# Nanobody recognition of a Streptomyces EXPERA domain-containing protein

The target is an EXPERA domain-containing protein from Streptomyces.

Target sequence: MPLLADSPPTPARRPAPASGDRMVLGFLAFSLTAALTLELYFVLHAQDLDERHDLFARGFQLYGRGDRTYAGQGDVYLPFALETINLCVVQVLNCALAHAVVRRRAWRHPLQLAIGSYLSGSVVLYFWHAHAAGYPDMPHHSVGGYVLFYVPNLPWLVGNLWMAAASFRALVRSVKEGETSR

Starting nanobody sequence: QVQLVESGGGSVQAGGSLRLSCAASGRTDSLKRMAWFRQAPGKERENVAVIKLKSGYAYYAESVKGRFTISRDNAKNTVYLQMNSLKPEDTAVYYCAAALYYSIPYYLEEKYDYWGQGTQVTVSS

Folding the sequences together gives this model.
Amino acid sequence: MPLLADSPPTPARRPAPASGDRMVLGFLAFSLTAALTLELYFVLHAQDLDERHDLFARGFQLYGRGDRTYAGQGDVYLPFALETINLCVVQVLNCALAHAVVRRRAWRHPLQLAIGSYLSGSVVLYFWHAHAAGYPDMPHHSVGGYVLFYVPNLPWLVGNLWMAAASFRALVRSVKEGETSR
Amino acid sequence: QVQLVESGGGSVQAGGSLRLSCAASGRTDSLKRMAWFRQAPGKERENVAVIKLKSGYAYYAESVKGRFTISRDNAKNTVYLQMNSLKPEDTAVYYCAAALYYSIPYYLEEKYDYWGQGTQVTVSS
Repeated sequence: MPLLADSPPTPARRPAPASGDRMVLGFLAFSLTAALTLELYFVLHAQDLDERHDLFARGFQLYGRGDRTYAGQGDVYLPFALETINLCVVQVLNCALAHAVVRRRAWRHPLQLAIGSYLSGSVVLYFWHAHAAGYPDMPHHSVGGYVLFYVPNLPWLVGNLWMAAASFRALVRSVKEGETSR
Repeated sequence: QVQLVESGGGSVQAGGSLRLSCAASGRTDSLKRMAWFRQAPGKERENVAVIKLKSGYAYYAESVKGRFTISRDNAKNTVYLQMNSLKPEDTAVYYCAAALYYSIPYYLEEKYDYWGQGTQVTVSS
């Protein structure tokens, strides 16, 4: 009867097969598309958005019924800073993540956790800052104003929380598997 | 080239009102914003109010919010500063300024390309 010698430890970093890779890649494509269209437009026109009349400007002006700082009014500094970071830094990281998903890189889940935590955290900060201040940039405190403020941000909040949670679970599983495979 | 001329300054008792005017002349079609600044004796010049000329959207210093109103009449190329509930602290030389460019932050004096000569406002107790 052959005794099983200690098998070579499987590297703890090998991820479990991810069931959501298509969803992650789809979400990254959505995020990049939004960045290269809406976020770029805002960064380029943050100062004069209330004076423009094209389709993008009208969309931002509609959203401005929930937050006038996205319509070129009020103190635009926080939205400008958030959108420039999202456009310039986060999209570079999202491209690296897309590569890591496709090429099955060991660093996929640490990166996905970091990106997901940052972006979901930034949405929570944006909501909490407005709530704590009493929504000074919402022109009318109406149901429509609150809907326009919260609802358009939910895809980023939910999608990035999902990505962070999925990577957290994958990392914990990998650590547990590494411990048992010693 | 743009020239700015302020008018409407003077003396008033605390609690009173004044209306300042700033008439712009020359090549005014390129102006994006106009502003009022003030300089009290011994202090640095500070922004009071800013208006975007096309949209009419206005910004105010916290110390004047609710008391001062900036407005414009683009047909006359003129901006106004309605100053109500005046306090002795509002005593200063008030300057009109105009900018050719959008900028962040909008309240810094170096972001303004043209300046008027100033008009004295004195608020006595």

All structures and binding outcomes described here are computed, not measured.

## 1. Y57F/Y107Q

The Y57F/Y107Q mutant ranks level with the starting nanobody, which remains the baseline. In the binder's CDR2 loop, Phe57 still rests against target Gln73 and Gly74, but it lacks the tyrosine hydroxyl and loses the hydrogen bond to the Gly74 backbone. Binder Tyr59 loses its bond to that backbone too. In CDR3, Gln107 packs against and hydrogen-bonds to target Tyr77, which Tyr107 only grazes. The gain in one loop may offset the losses in the other.

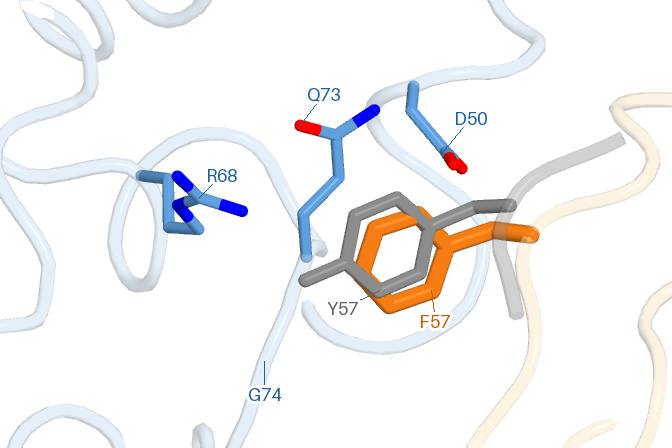
Y57F, with the old side chain in gray, the new one in orange, and target Asp50, Arg68, Gln73 and Gly74 in blue. Each close-up shows one of several predicted models, with close polar atoms joined by dashes; a bond that most other predictions lack is treated as absent in the text.

## 2. I104Y/P105V

Introducing I104Y/P105V leaves the ranking essentially unchanged, and the baseline stands. Binder Ile104 lies against target Gln47 and Tyr77, while the larger Tyr104 also reaches Ala46, Val76 and Phe80. Both new residues hydrogen-bond to Tyr77 through their backbones, although the packing supplied by binder Pro105 is lost. The wider footprint brings no evident advantage.

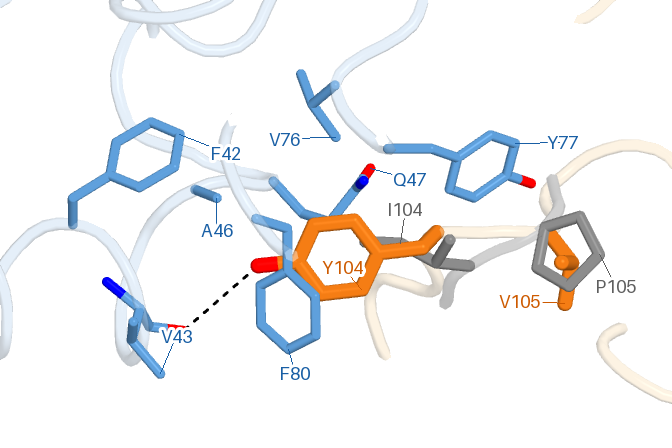
I104Y/P105V beside target Ala46, Gln47, Val76, Tyr77 and Phe80.

## 3. S55K/I104L

S55K/I104L ranks far worse than the baseline and is discarded. Binder Ser55 normally hydrogen-bonds to target Asp50 and, through its backbone, to Glu51. Lysine might seem a natural partner for these acids, and leucine a mild substitute for isoleucine, yet the mutant cannot be placed reliably on the target. Either mutation could be responsible.

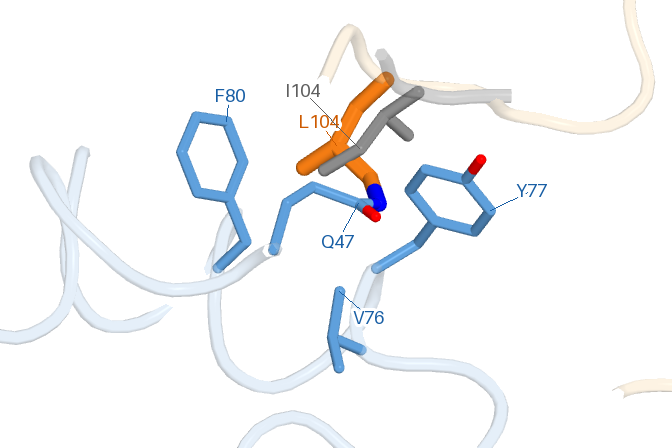
I104L beside target Gln47, Val76, Tyr77 and Phe80.

## 4. S55T/Y107E

In silico, S55T/Y107E underperforms by a wide margin and is dropped. No dependable bound arrangement emerges, so the new contacts are unknown. Threonine's extra methyl group may crowd the spot where binder Ser55 meets target Asp50 and Glu51. Alternatively, binder Glu107, which replaces a residue at the fringe of the interface, may bring unwelcome negative charge toward an acidic site.

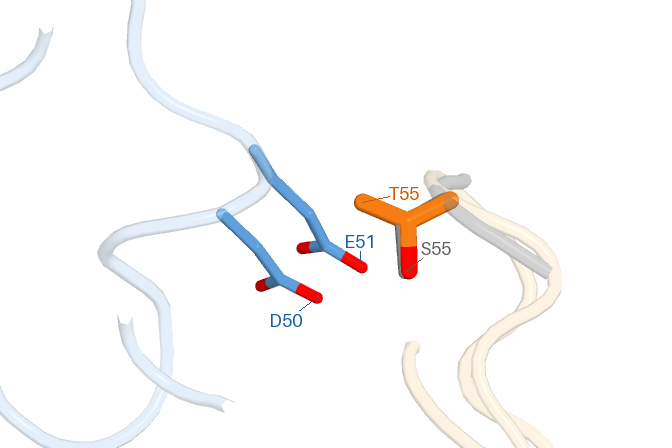
S55T overlaid on the baseline pose, with target Asp50 and Glu51.

## 5. Y102H/P105Y

The Y102H/P105Y mutant ranks far better and becomes the baseline. Binder His102 does what the tyrosine does, lying against target Gln47 and Asp48 and hydrogen-bonding to Glu51. Binder Tyr105 only brushes target Tyr77, making less contact than proline.

The gains appear elsewhere: binder Tyr59 now hydrogen-bonds to target Gln47, and the backbone of binder Ile104 to target Tyr77. A smaller ring at 102 or release from proline's backbone constraint may let CDR3 settle more favorably, but the two effects cannot be separated.

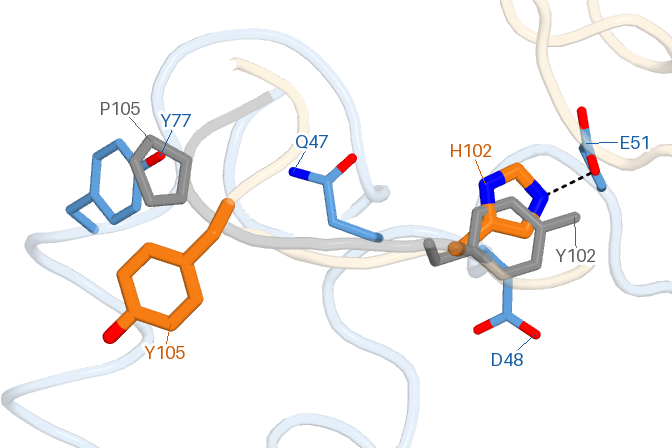
Y102H/P105Y beside target Gln47, Asp48, Glu51 and Tyr77.

## 6. S103T/Y105W

Adding S103T/Y105W gives a mutant that outperforms the new baseline in silico, and both mutations are carried forward alongside His102. The contacts do not explain the gain. Before and after, binder residue 103 scarcely meets target Gln47, and binder residue 105 scarcely meets target Tyr77. Branched threonine or bulky tryptophan could instead be influencing the shape of the loop.

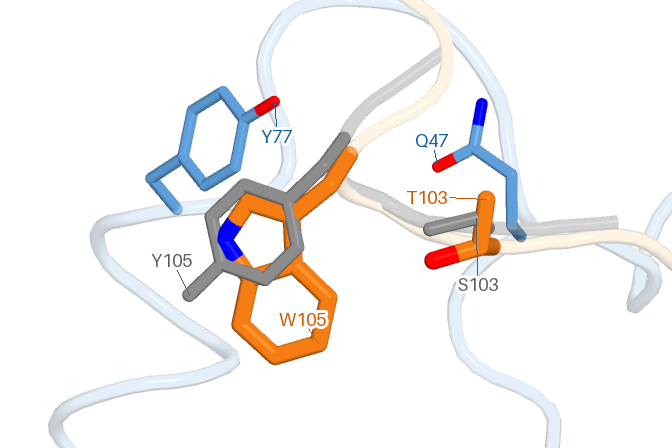
S103T/Y105W beside target Gln47 and Tyr77.

## 7. S55K/Y57V

With S55K/Y57V, the nanobody ranks far worse, and the baseline is retained. The mutations remove both the serine that bonds to target Asp50 and the ring that covers target Gln73 and Gly74. No trustworthy complex is predicted, plausibly because CDR2 gives up neighboring footholds at once.

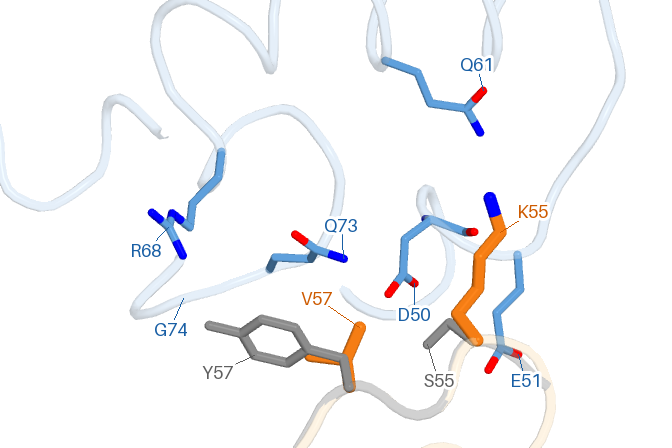
S55K/Y57V overlaid on the baseline pose, with target Asp50, Glu51, Gln73 and Gly74.

## 8. K52Q/I104W

K52Q/I104W underperforms heavily in silico and is not kept. In the baseline, binder Lys52 forms a salt bridge with target Asp50 and hydrogen-bonds to the backbones of Gln47 and Gly72. Binder Ile104 sits against target Val76, Tyr77 and Phe80. Neutral glutamine cannot form the salt bridge, and tryptophan may fit the hydrophobic patch poorly, but the mutant's position is too uncertain to confirm either explanation.

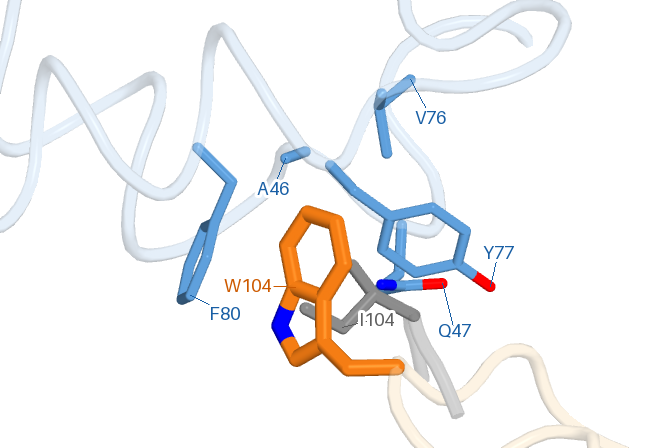
I104W beside target Ala46, Gln47, Val76, Tyr77 and Phe80.

## 9. S55Y/I104K

The S55Y/I104K mutant ranks far worse and is set aside. It yields no credible binding geometry, so any explanation rests on the baseline structure. Tyrosine puts a large ring where a small serine meets target Asp50 and Glu51, while lysine offers a charge to the largely nonpolar surface of target Val76, Tyr77 and Phe80. Both are plausible mismatches.

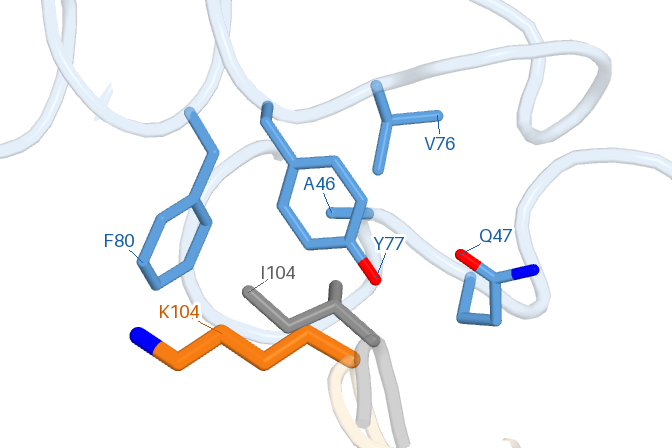
I104K overlaid on the baseline pose, with target Val76, Tyr77 and Phe80.

## 10. K32N/S55K

Combining K32N with S55K makes the design rank far worse, leaving the baseline in place. Again the binder has no reliable placement. Its Lys32, in CDR1, makes no persistent contact with the target, so suspicion falls on the loss of Ser55. All three S55K mutants so far fare badly with different partners, although an indirect effect of K32N remains possible.

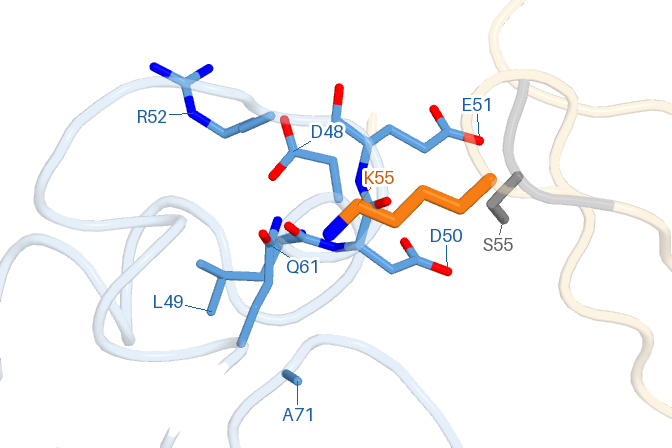
S55K overlaid on the baseline pose, with target Asp48, Asp50, Glu51 and Arg52.

## 11. Y57S/H102R

Y57S/H102R greatly underperforms the baseline in silico and is discarded. Binder Arg102 keeps the packing against target Gln47 and Asp48 and forms a salt bridge with Glu51. Binder Ser57 finds a hydrogen bond to target Asp50, and binder Arg33 and Lys52 also gain contacts.

Against this, the hold of Tyr57 on target Gln73 and Gly74 disappears, binder Tyr59 loses its bonds to target Gln47 and Gly74, and the backbone of binder Lys54 releases target Glu51. The new salt bridge apparently cannot make up for the disturbed CDR2 network.

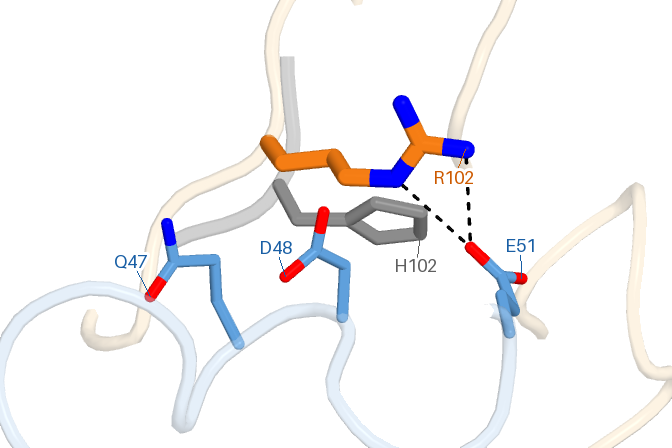
H102R beside target Gln47, Asp48 and Glu51.

## 12. I104Y/W105H

The I104Y/W105H mutant ranks far worse, so neither mutation is kept. Binder Tyr104 preserves the isoleucine's contacts and extends to target Ala46 and Gln47, while binder His105 stays as peripheral as tryptophan. Although binder Lys52 and Tyr57 gain packing, target Gln47 loses its hydrogen bond with binder Tyr59 and its packing with binder His102.

Tyr104 may displace these partners from Gln47. That would fit the level outcome of mutant 2, whose baseline has no Tyr59 bond to Gln47 to lose, but removing Trp105 could matter as well.

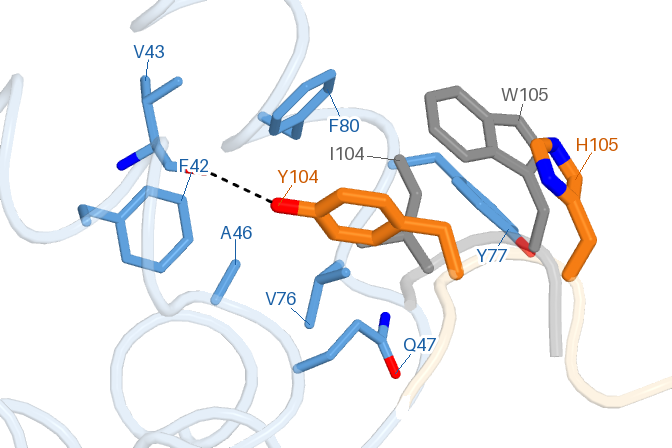
I104Y/W105H beside target Ala46, Gln47, Val76, Tyr77 and Phe80.

## 13. S55L/T103S

S55L/T103S ranks worse, and the baseline holds. Binder Leu55 lies against target Asp50 and Glu51 without the serine's hydrogen bonds, and the backbone of neighboring Lys54 also loses its bond to Glu51. Binder Ser103 remains marginal to the interface, while Trp105 gains contact with target Phe80. Placing a nonpolar group against carboxylates is a likely cost, though reversing S103T may contribute.

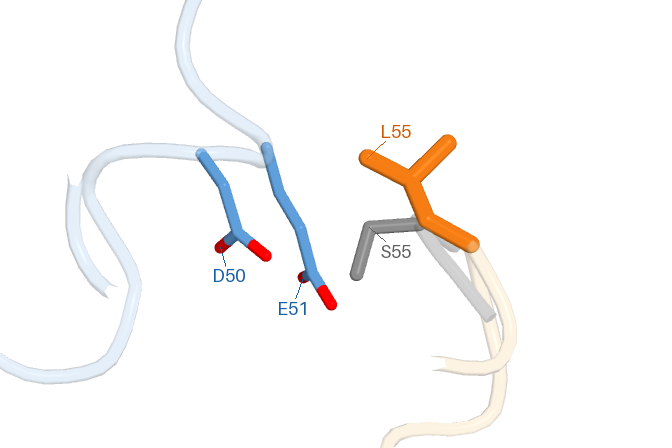
S55L beside target Asp50 and Glu51.

## 14. H102Y/T103G

In silico, H102Y/T103G underperforms by a large margin and is dropped. The contacts offer no explanation: binder Tyr102 meets target Gln47, Asp48 and Glu51 as histidine does, and binder Gly103, like threonine, only skims Gln47. The result agrees with a preference for histidine suggested by mutant 5, but glycine could equally make CDR3 too flexible.

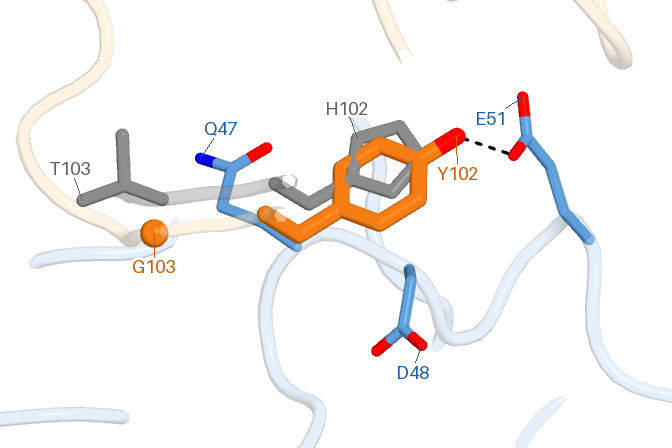
H102Y/T103G beside target Gln47, Asp48 and Glu51.

## 15. L53I/Y57D

The nanobody carrying L53I/Y57D ranks far worse and is not retained. Its placement on the target is unresolved. In the baseline, binder Leu53 has only glancing contact with target Glu51, whereas binder Tyr57 packs against target Gln73 and Gly74. Y57D is therefore the likelier cause, since it removes that ring and introduces a negative charge near target Asp50.

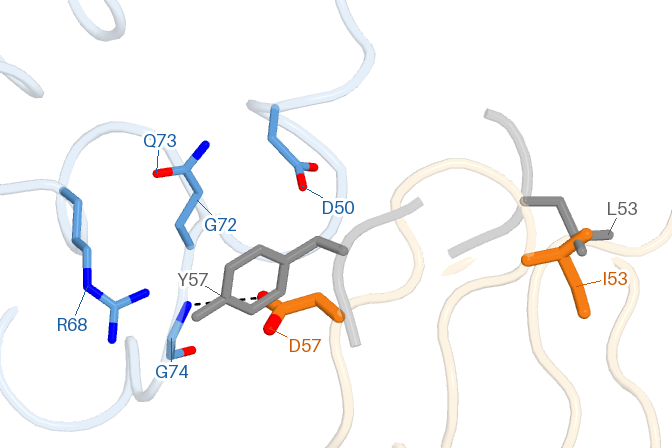
L53I/Y57D beside target Asp50, Arg68, Gly72, Gln73 and Gly74.

## 16. I104S/W105Y

I104S/W105Y ranks far worse than the baseline, which stays unchanged. Binder Ser104 hydrogen-bonds to target Gln47 but gives up the packing against Val76, Tyr77 and Phe80 and the backbone bond to Tyr77. Although binder Tyr105 leans on target Tyr77, the nanobody shifts and its Tyr59 loses the bond to target Gln47. This suggests that Ile104 is a hydrophobic anchor that a small polar residue cannot replace.

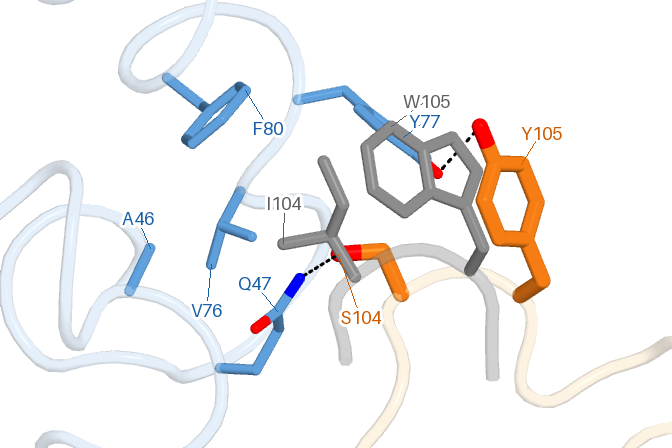
I104S/W105Y beside target Gln47, Val76, Tyr77 and Phe80.

## 17. K54N/Y106V

The K54N/Y106V mutant underperforms sharply in silico and is discarded. Binder Asn54 still touches and hydrogen-bonds to target Glu51, but it lacks the lysine's backbone-mediated bonds with that residue and its bond to target His53. Binder Ser55 also loses its hold on Glu51, and binder Tyr57 its bond to target Gly74. New packing by binder Val106 on target Gln47, and by binder Tyr107 on target Tyr77, seems insufficient to offset the losses along CDR2.

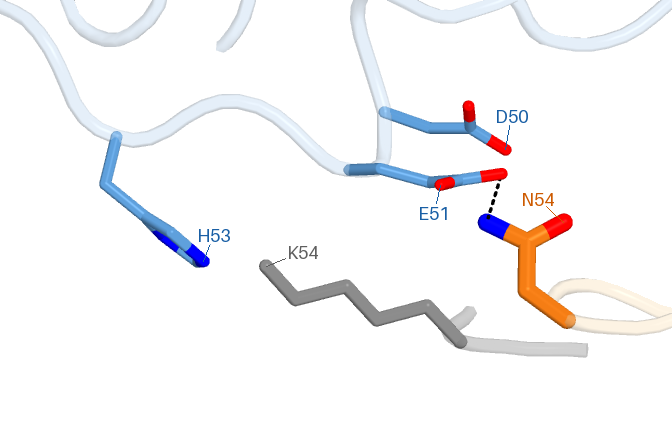
K54N beside target Asp50, Glu51 and His53.

## The resulting design

Mutant 6 is the best design overall. It differs from the starting nanobody by Y102H/S103T/P105W and ranks far better, with moderate confidence in its predicted interface.

Final sequence: QVQLVESGGGSVQAGGSLRLSCAASGRTDSLKRMAWFRQAPGKERENVAVIKLKSGYAYYAESVKGRFTISRDNAKNTVYLQMNSLKPEDTAVYYCAAALYHTIWYYLEEKYDYWGQGTQVTVSS

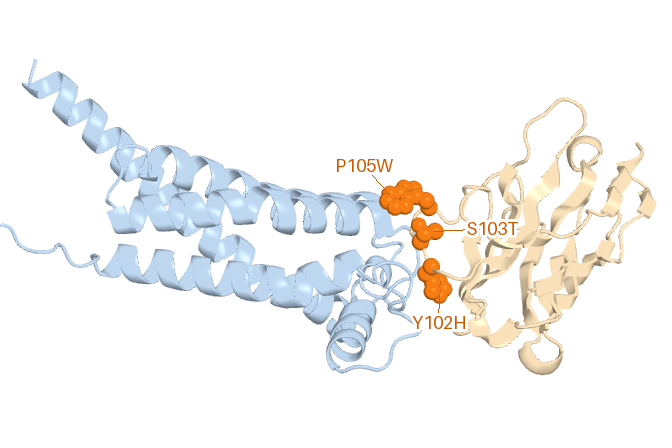
The whole final complex, with the target in pale blue, the binder in pale orange and the Y102H/S103T/P105W side chains as orange spheres.

## What this target wants from a binder

Because the mutations come in pairs, preferences at single positions are inferences. In CDR2, the predictions favor a precise polar match to the target's loops. Binder Lys52 supplies a positive charge for target Asp50, Lys54 reaches target Glu51 and His53, and Ser55 offers a small hydrogen-bonding residue to the two acids. An aromatic ring at binder position 57 covers target Gln73 and Gly74, while binder Tyr59 links target Gln47 and Gly74.

In CDR3, the predictions favor His102 against target Gln47, Asp48 and Glu51, and the branched, hydrophobic Ile104 against the helical patch of target Val76, Tyr77 and Phe80. Binder Thr103 and Trp105 belong to the preferred combination despite making little direct contact, perhaps because they shape the loop.

The predictions argue against replacing binder Ser55, even with a lysine of complementary charge, and against giving up the lysines at 52 and 54 or the ring at 57. Charged or small polar residues at 104 appear only in poorly ranked mutants, and larger rings there bring no benefit. Extra contacts, even a salt bridge, are not favored when they come at the expense of the existing hydrogen bonds to target Gln47, Asp50, Glu51 and Gly74.